The starting design is a 76-residue helical minibinder that lays its first two helices against an MPN domain-containing protein from Agaricomycetes fungi. All structures and outcomes described here come from computation, with nothing measured in the lab.

Target sequence: MASYTVSHQAYLKVILHSTKYPHKAVNGVLLGSLSGSRHVEIKDAVPLLHHWTSLSPMMEIGFDLARSYAQSQGLQVVGYYQACERLDDTALAPVGETLAGKIKEHFQDAVAFVVDGEVMKAGAPALVPFLPSSSSSWRPVSVSPAPFTEGSSFVLESSGTPARALYVVQRWQMHHKFGDFDDHLEDVTIDWLRNPDCHDEIP

Starting design: GEIEVRLKVLVRIIKNGEVKEYKEEIKVILKVLIKLKSKMNKEDKKVFKELRKLYLENKEVFKKYGSGELYEELFS

Here is the predicted structure of the unmutated complex.
Amino acid sequence: MASYTVSHQAYLKVILHSTKYPHKAVNGVLLGSLSGSRHVEIKDAVPLLHHWTSLSPMMEIGFDLARSYAQSQGLQVVGYYQACERLDDTALAPVGETLAGKIKEHFQDAVAFVVDGEVMKAGAPALVPFLPSSSSSWRPVSVSPAPFTEGSSFVLESSGTPARALYVVQRWQMHHKFGDFDDHLEDVTIDWLRNPDCHDEIP
Amino acid sequence: GEIEVRLKVLVRIIKNGEVKEYKEEIKVILKVLIKLKSKMNKEDKKVFKELRKLYLENKEVFKKYGSGELYEELFS
């Protein structure tokens, strides 16, 4: 099984996306690279939509643009993320399985994450990883040790990131500045690829 | 850039037969395109002509879902 490290910035962007639209489903892609034979470094996230029902033209075009952006940064699209409409819902949507499958066609160790909204609000590692169990099926990782715990194949670059992400949302309302591809379609001035107003460094 | 991206989204929605499903998104995109209309480059104009052709071939669908006036303004 491959191993995965999630950067501070990638985790932060996923949380900002979820918290900006707390009663809507959101999704996006993860950018990163291989470090060695099967270690995936997830370095950034690119937010796509805050509403969807199928693999829409907006999702397809947003994905293609995110992939071009990744290449310009020396990265690849390595995964998919979503947050569900309900905080207690951690199911990977059918459209999410489809997009994750498309990512896997170009990156063998592709991963999908679903945000656990209750864990996110507790300031703990809130990403629920899904990996393919067959060519078209994605299942939550059920191996021991549990994801984002000591010895796991899923690691945060910094253990302080989940608490810090919650802090910047609560203290600075940084999520209000965050924009996705949906927002960009309405307002050309929104830099949804970079989100430069949503930078944060762990002190 | 921004004009071509928006034109391509509209063309794909129409070709997929999804005008009803994305009627509100279409209106948003058309309003932005109308504001940017004078700034189209050569590549934008190629996609623009394709969009106009699709619109003219399907006018009744666009009238039904409430965006006909925006298309007429865009193509005027």

On binder helix 1, V5, V9 and I13 cover a nonpolar stretch of the target made of P57, M58, I61, L65 and F181. Binder R6 hydrogen-bonds to the backbone of target H184 and L185, and binder R12 forms a salt bridge with target E60. On helix 2, Y22 lies over target S56, P57 and M58, while V28 and V32 meet target E186. Each variant is built from, and compared with, the best design so far, called the working design.

What happens when R6->T, R12->V and V28->R are made together? Binder R6 holds the target backbone at H184 and L185, R12 pairs with target E60, and V28 rests against target E186.

Result: The combination is predicted to be very harmful, and no reliable pose emerges. Threonine and valine are probably too short to replace the arginines' polar contacts, but no single swap can be blamed.

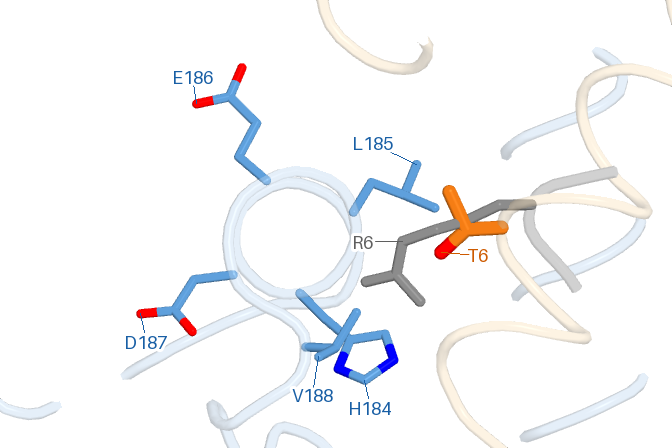
R6->T beside target H184, L185 and E186, with the old side chain gray, the new one orange and target residues blue. Throughout, dashed lines are the polar contacts of just the one model drawn; some don't hold up in repeat predictions, and the text doesn't count them.

How does L36->V fare? This helix 2 leucine only grazes target V188.

Result: The swap is predicted to be harmless but brings no gain, so it is not kept. Valine makes no lasting contact, while binder R6 now also leans on target H184. The leucine's light touch apparently contributes little.

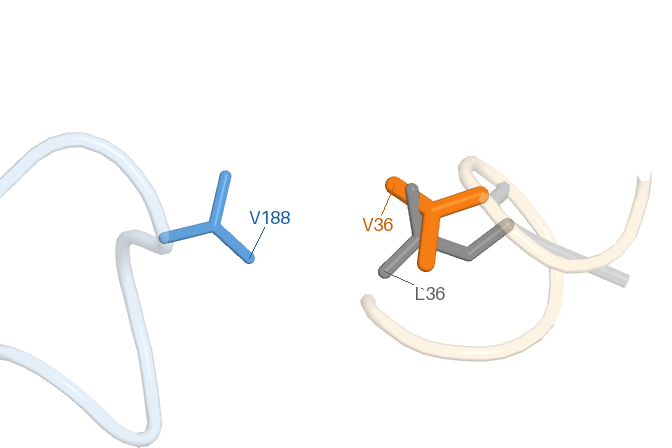
L36->V near target V188.

What about E2->F, V9->L and R12->D, all on helix 1? Binder E2 touches target V188, V9 sits on target M58 and I61, and R12 lies along target P57 and I61 while pairing with E60.

Result: This variant underperforms badly in silico and has no dependable pose. Aspartate would replace attraction to target E60 with repulsion, though either of the larger nonpolar side chains might also fit poorly.

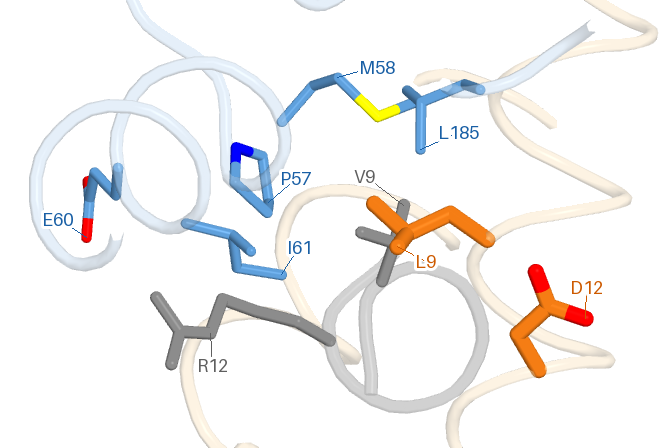
V9->L and R12->D with target P57, M58, E60, I61 and L185.

What does I13->Y do? The binder's isoleucine lies against target P57 and M58.

Result: It is predicted to impair binding severely, leaving the binder's placement uncertain. A broad, rigid ring may not fit in the space beside target P57.

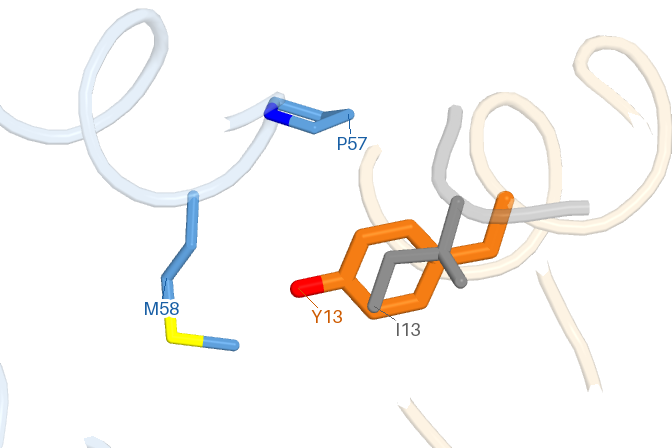
I13->Y next to target P57 and M58.

What follows from L30->V? This helix 2 leucine has no regular contact with the target.

Result: The modelled interaction gets stronger, and the variant becomes the working design. Valine stays off the target too, but the pose shifts. Binder V5 and R6 gain target I61, V5 leaves target F181, and binder E2 leaves target V188. The hydrogen bond from R6 to target H184 no longer goes to the backbone. The benefit is presumably indirect, perhaps through how the binder's helices fit together.

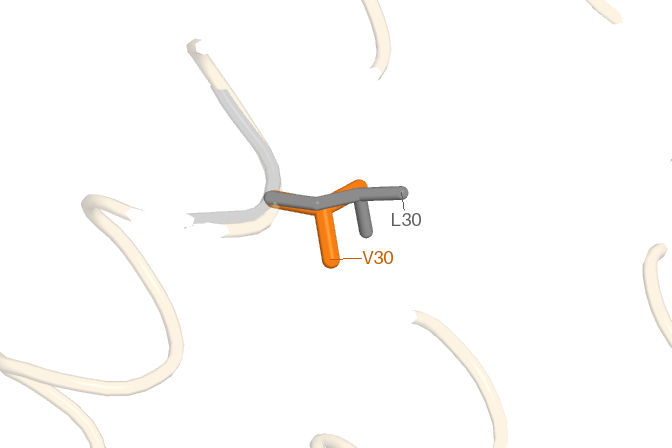
L30->V, with the old binder laid onto the new pose and no target residue close enough to draw.

How does E25->L compare? In the current pose, this helix 2 glutamate rests against target W52 and M58.

Result: The swap is predicted to be damaging and is dropped. Leucine touches the same residues, but the pose moves, reversing the helix 1 contact changes just described. Nonpolar neighbours do not guarantee that leucine will suit: glutamate may offer them its carbon chain while keeping its charged tip in water.

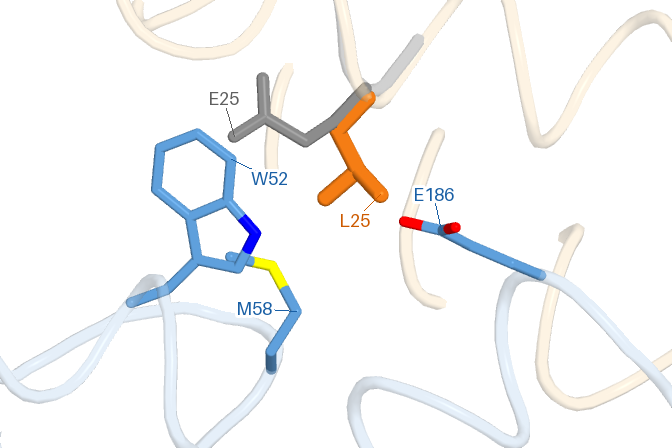
E25->L with target W52, M58 and E186, the old binder laid onto the new pose.

What is the effect of Y22->P? The helix 2 tyrosine now leans on target P57.

Result: The variant strongly underperforms in silico, with no trustworthy pose. Proline removes the aromatic ring and cannot donate a backbone hydrogen bond, so it probably both uncovers target P57 and distorts the helix.

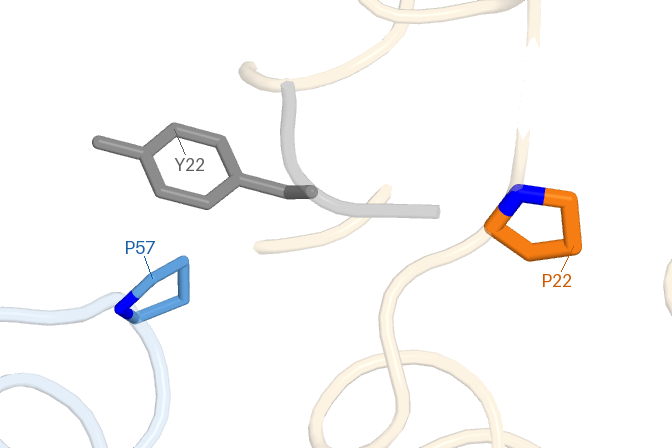
Y22->P beside target P57, the variant laid onto the earlier design's pose.

And I29->A? This helix 2 isoleucine is in contact with target M58 and I61.

Result: The swap is predicted to be highly damaging, and the binder finds no convincing placement. Alanine's methyl group likely leaves a gap in the middle of the nonpolar interface.

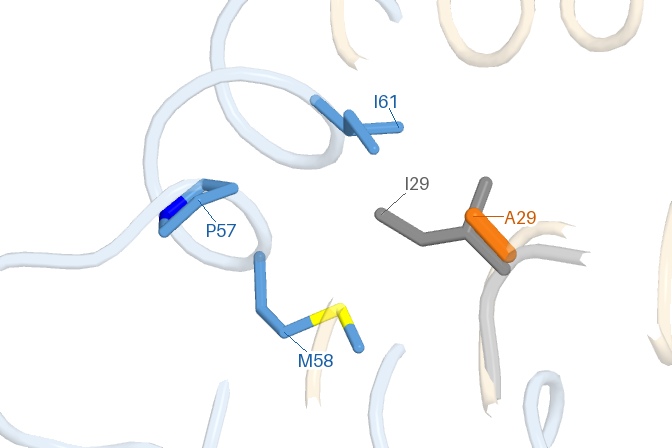
I29->A with target P57, M58 and I61.

What comes of E18->Q? This helix 2 glutamate makes no consistent contact with the target.

Result: It is predicted to improve binding greatly and joins the working design. Glutamine just brushes target P57. The pose shifts, returning binder E2 to target V188, V5 to target F181 and R6 to the backbone of target H184, while V5 and R6 leave target I61. The same shift accompanied the unfavorable E25->L, so these contacts do not explain the gain. Removing a negative charge may help near a surface carrying target E60 and D64.

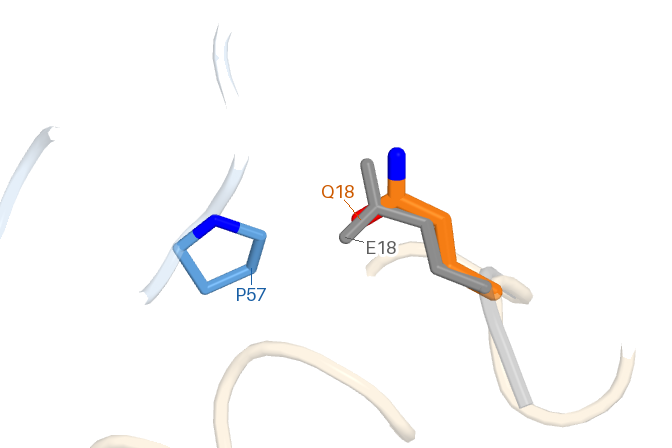
E18->Q near target P57, the old binder laid onto the new pose.

How do R6->M, G68->A and Y71->F do together? Binder R6 lies against target H184 and L185 and hydrogen-bonds to their backbone. G68 and Y71, on binder helix 4, have no steady partner on the target.

Result: The variant outperforms the working design in silico, and all three swaps are carried forward. Methionine gives up the hydrogen bonds and settles on target I61 and F181, while A68 and F71 stay off the interface. In the shifted pose, binder E2 moves from target V188 to L65, V5 moves from target F181 to I61, E25 gains target W52, and V9 loses target M58. Methionine plausibly suits its nonpolar neighbours, and alanine may steady helix 4, but their shares cannot be separated.

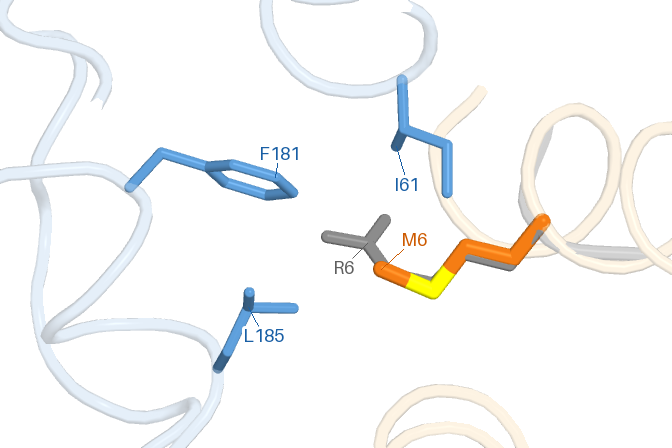
R6->M with target I61, F181 and L185, the old binder laid onto the new pose.

What do E2->Q, E25->D and V32->L bring? Binder E2 touches target L65 and hydrogen-bonds to target H184, E25 lies on target W52 and M58, and V32 meets target L185.

Result: The modelled interaction gets much weaker. Glutamine keeps the contacts of E2, but aspartate trades target W52 and M58 for P57, leucine moves to target V188, and binder M6 loses target F181. The shorter residue at 25 and the larger one at 32 are plausible causes, though neither is tested alone.

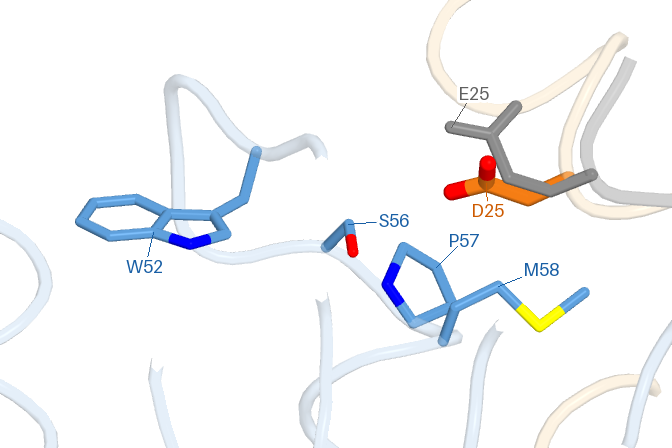
E25->D with target W52, S56, P57 and M58.

What happens with I13->K? At this stage the binder's isoleucine touches target P57.

Result: The swap is predicted to be tolerated, and the working design stays as it is. Lysine keeps the P57 contact and forms a salt bridge with target E60, while binder V9 and E25 also reach target P57. A slim, flexible chain apparently fits where tyrosine does not. The bridge may add little because binder R12 already pairs with E60.

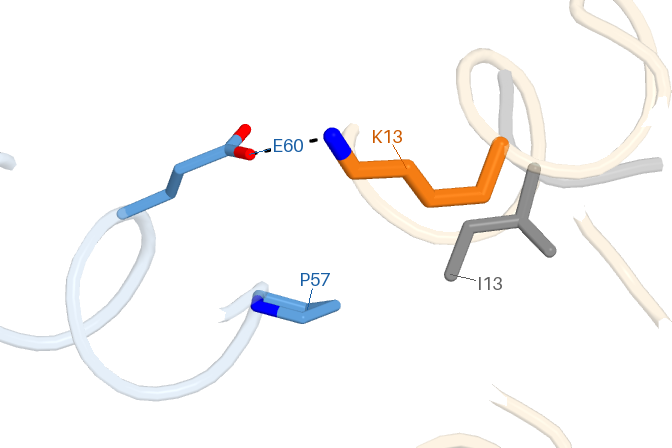
I13->K beside target P57 and E60.

How does V5->R fare? This helix 1 valine nestles against target I61 and L65.

Result: It is predicted to impair binding sharply. Arginine leaves both residues and forms a salt bridge with target D64. A charge pair at the surface probably cannot repay the lost nonpolar packing.

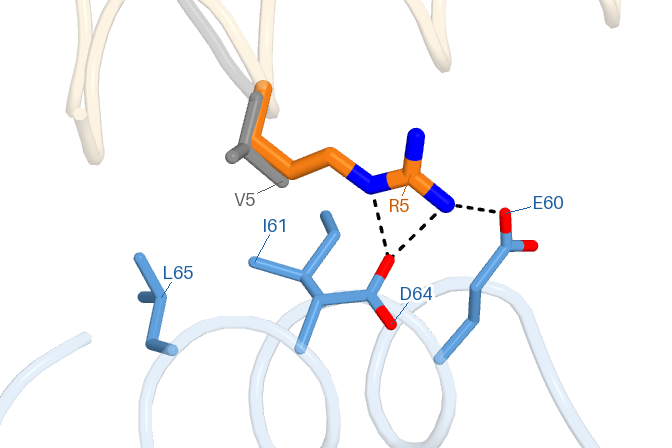
V5->R with target E60, I61, D64 and L65.

What does K20->E change? This helix 2 lysine has no persistent contact with the target.

Result: The modelled interaction is essentially unchanged, and the swap is not adopted. Glutamate also stays off the target, so charge at this position seems to matter little.

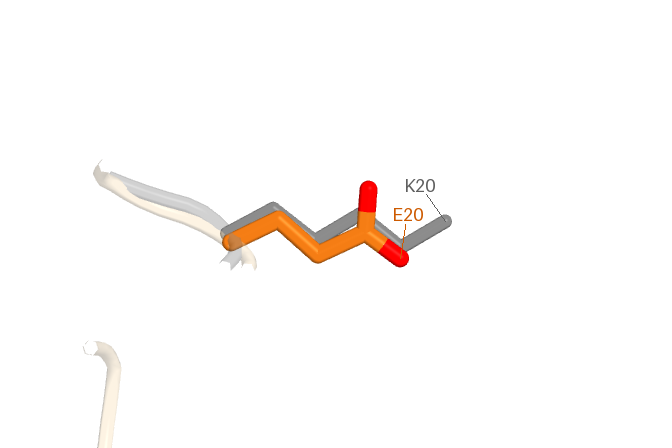
K20->E, with no target residue near enough to draw.

What about E2->S, V9->L and K35->R? Binder E2 contacts target L65 and H184, V9 rests on target I61, and K35 lies against target V188.

Result: The set is predicted to be very harmful, and no reliable pose is found. Serine may be too short to reach target H184. Both variants containing V9->L fare badly, hinting at crowding, but each also carries other swaps.

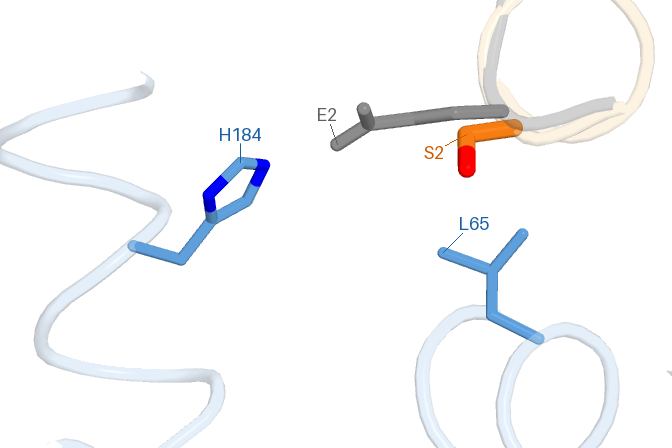
E2->S near target L65 and H184, the variant laid onto the earlier design's pose.

The best design overall carries R6->M, E18->Q, L30->V, G68->A and Y71->F. It far outperforms the starting design in silico, and its interface is predicted with confidence.

Final design: GEIEVMLKVLVRIIKNGQVKEYKEEIKVIVKVLIKLKSKMNKEDKKVFKELRKLYLENKEVFKKYGSAELFEELFS

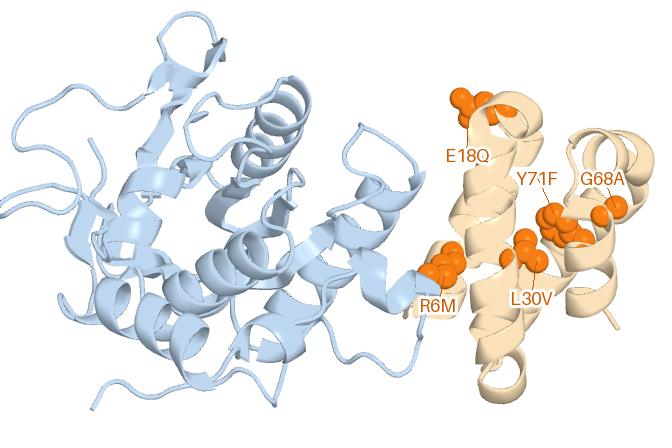
The final complex, with the target pale blue, the binder pale orange and side chains that differ from the start as orange spheres.

For this target, the predictions favor nonpolar cover of P57, M58, I61, L65, F181 and L185. The clearest support is for valine at binder position 5, isoleucine at 29, and isoleucine or lysine at 13 beside tyrosine at 22. Binder M6, V9, V28 and V32 complete that surface, although none is tested alone. Around it, the best model has binder E2 hydrogen-bonded to target H184, R12 paired with target E60, and E25 against target W52 and M58. Away from the main contacts, the predictions prefer glutamine at binder 18 and valine at 30. They argue against arginine at binder 5, tyrosine at 13, proline at 22, leucine at 25 and alanine at 29, and more tentatively against enlarging V9 or removing R12.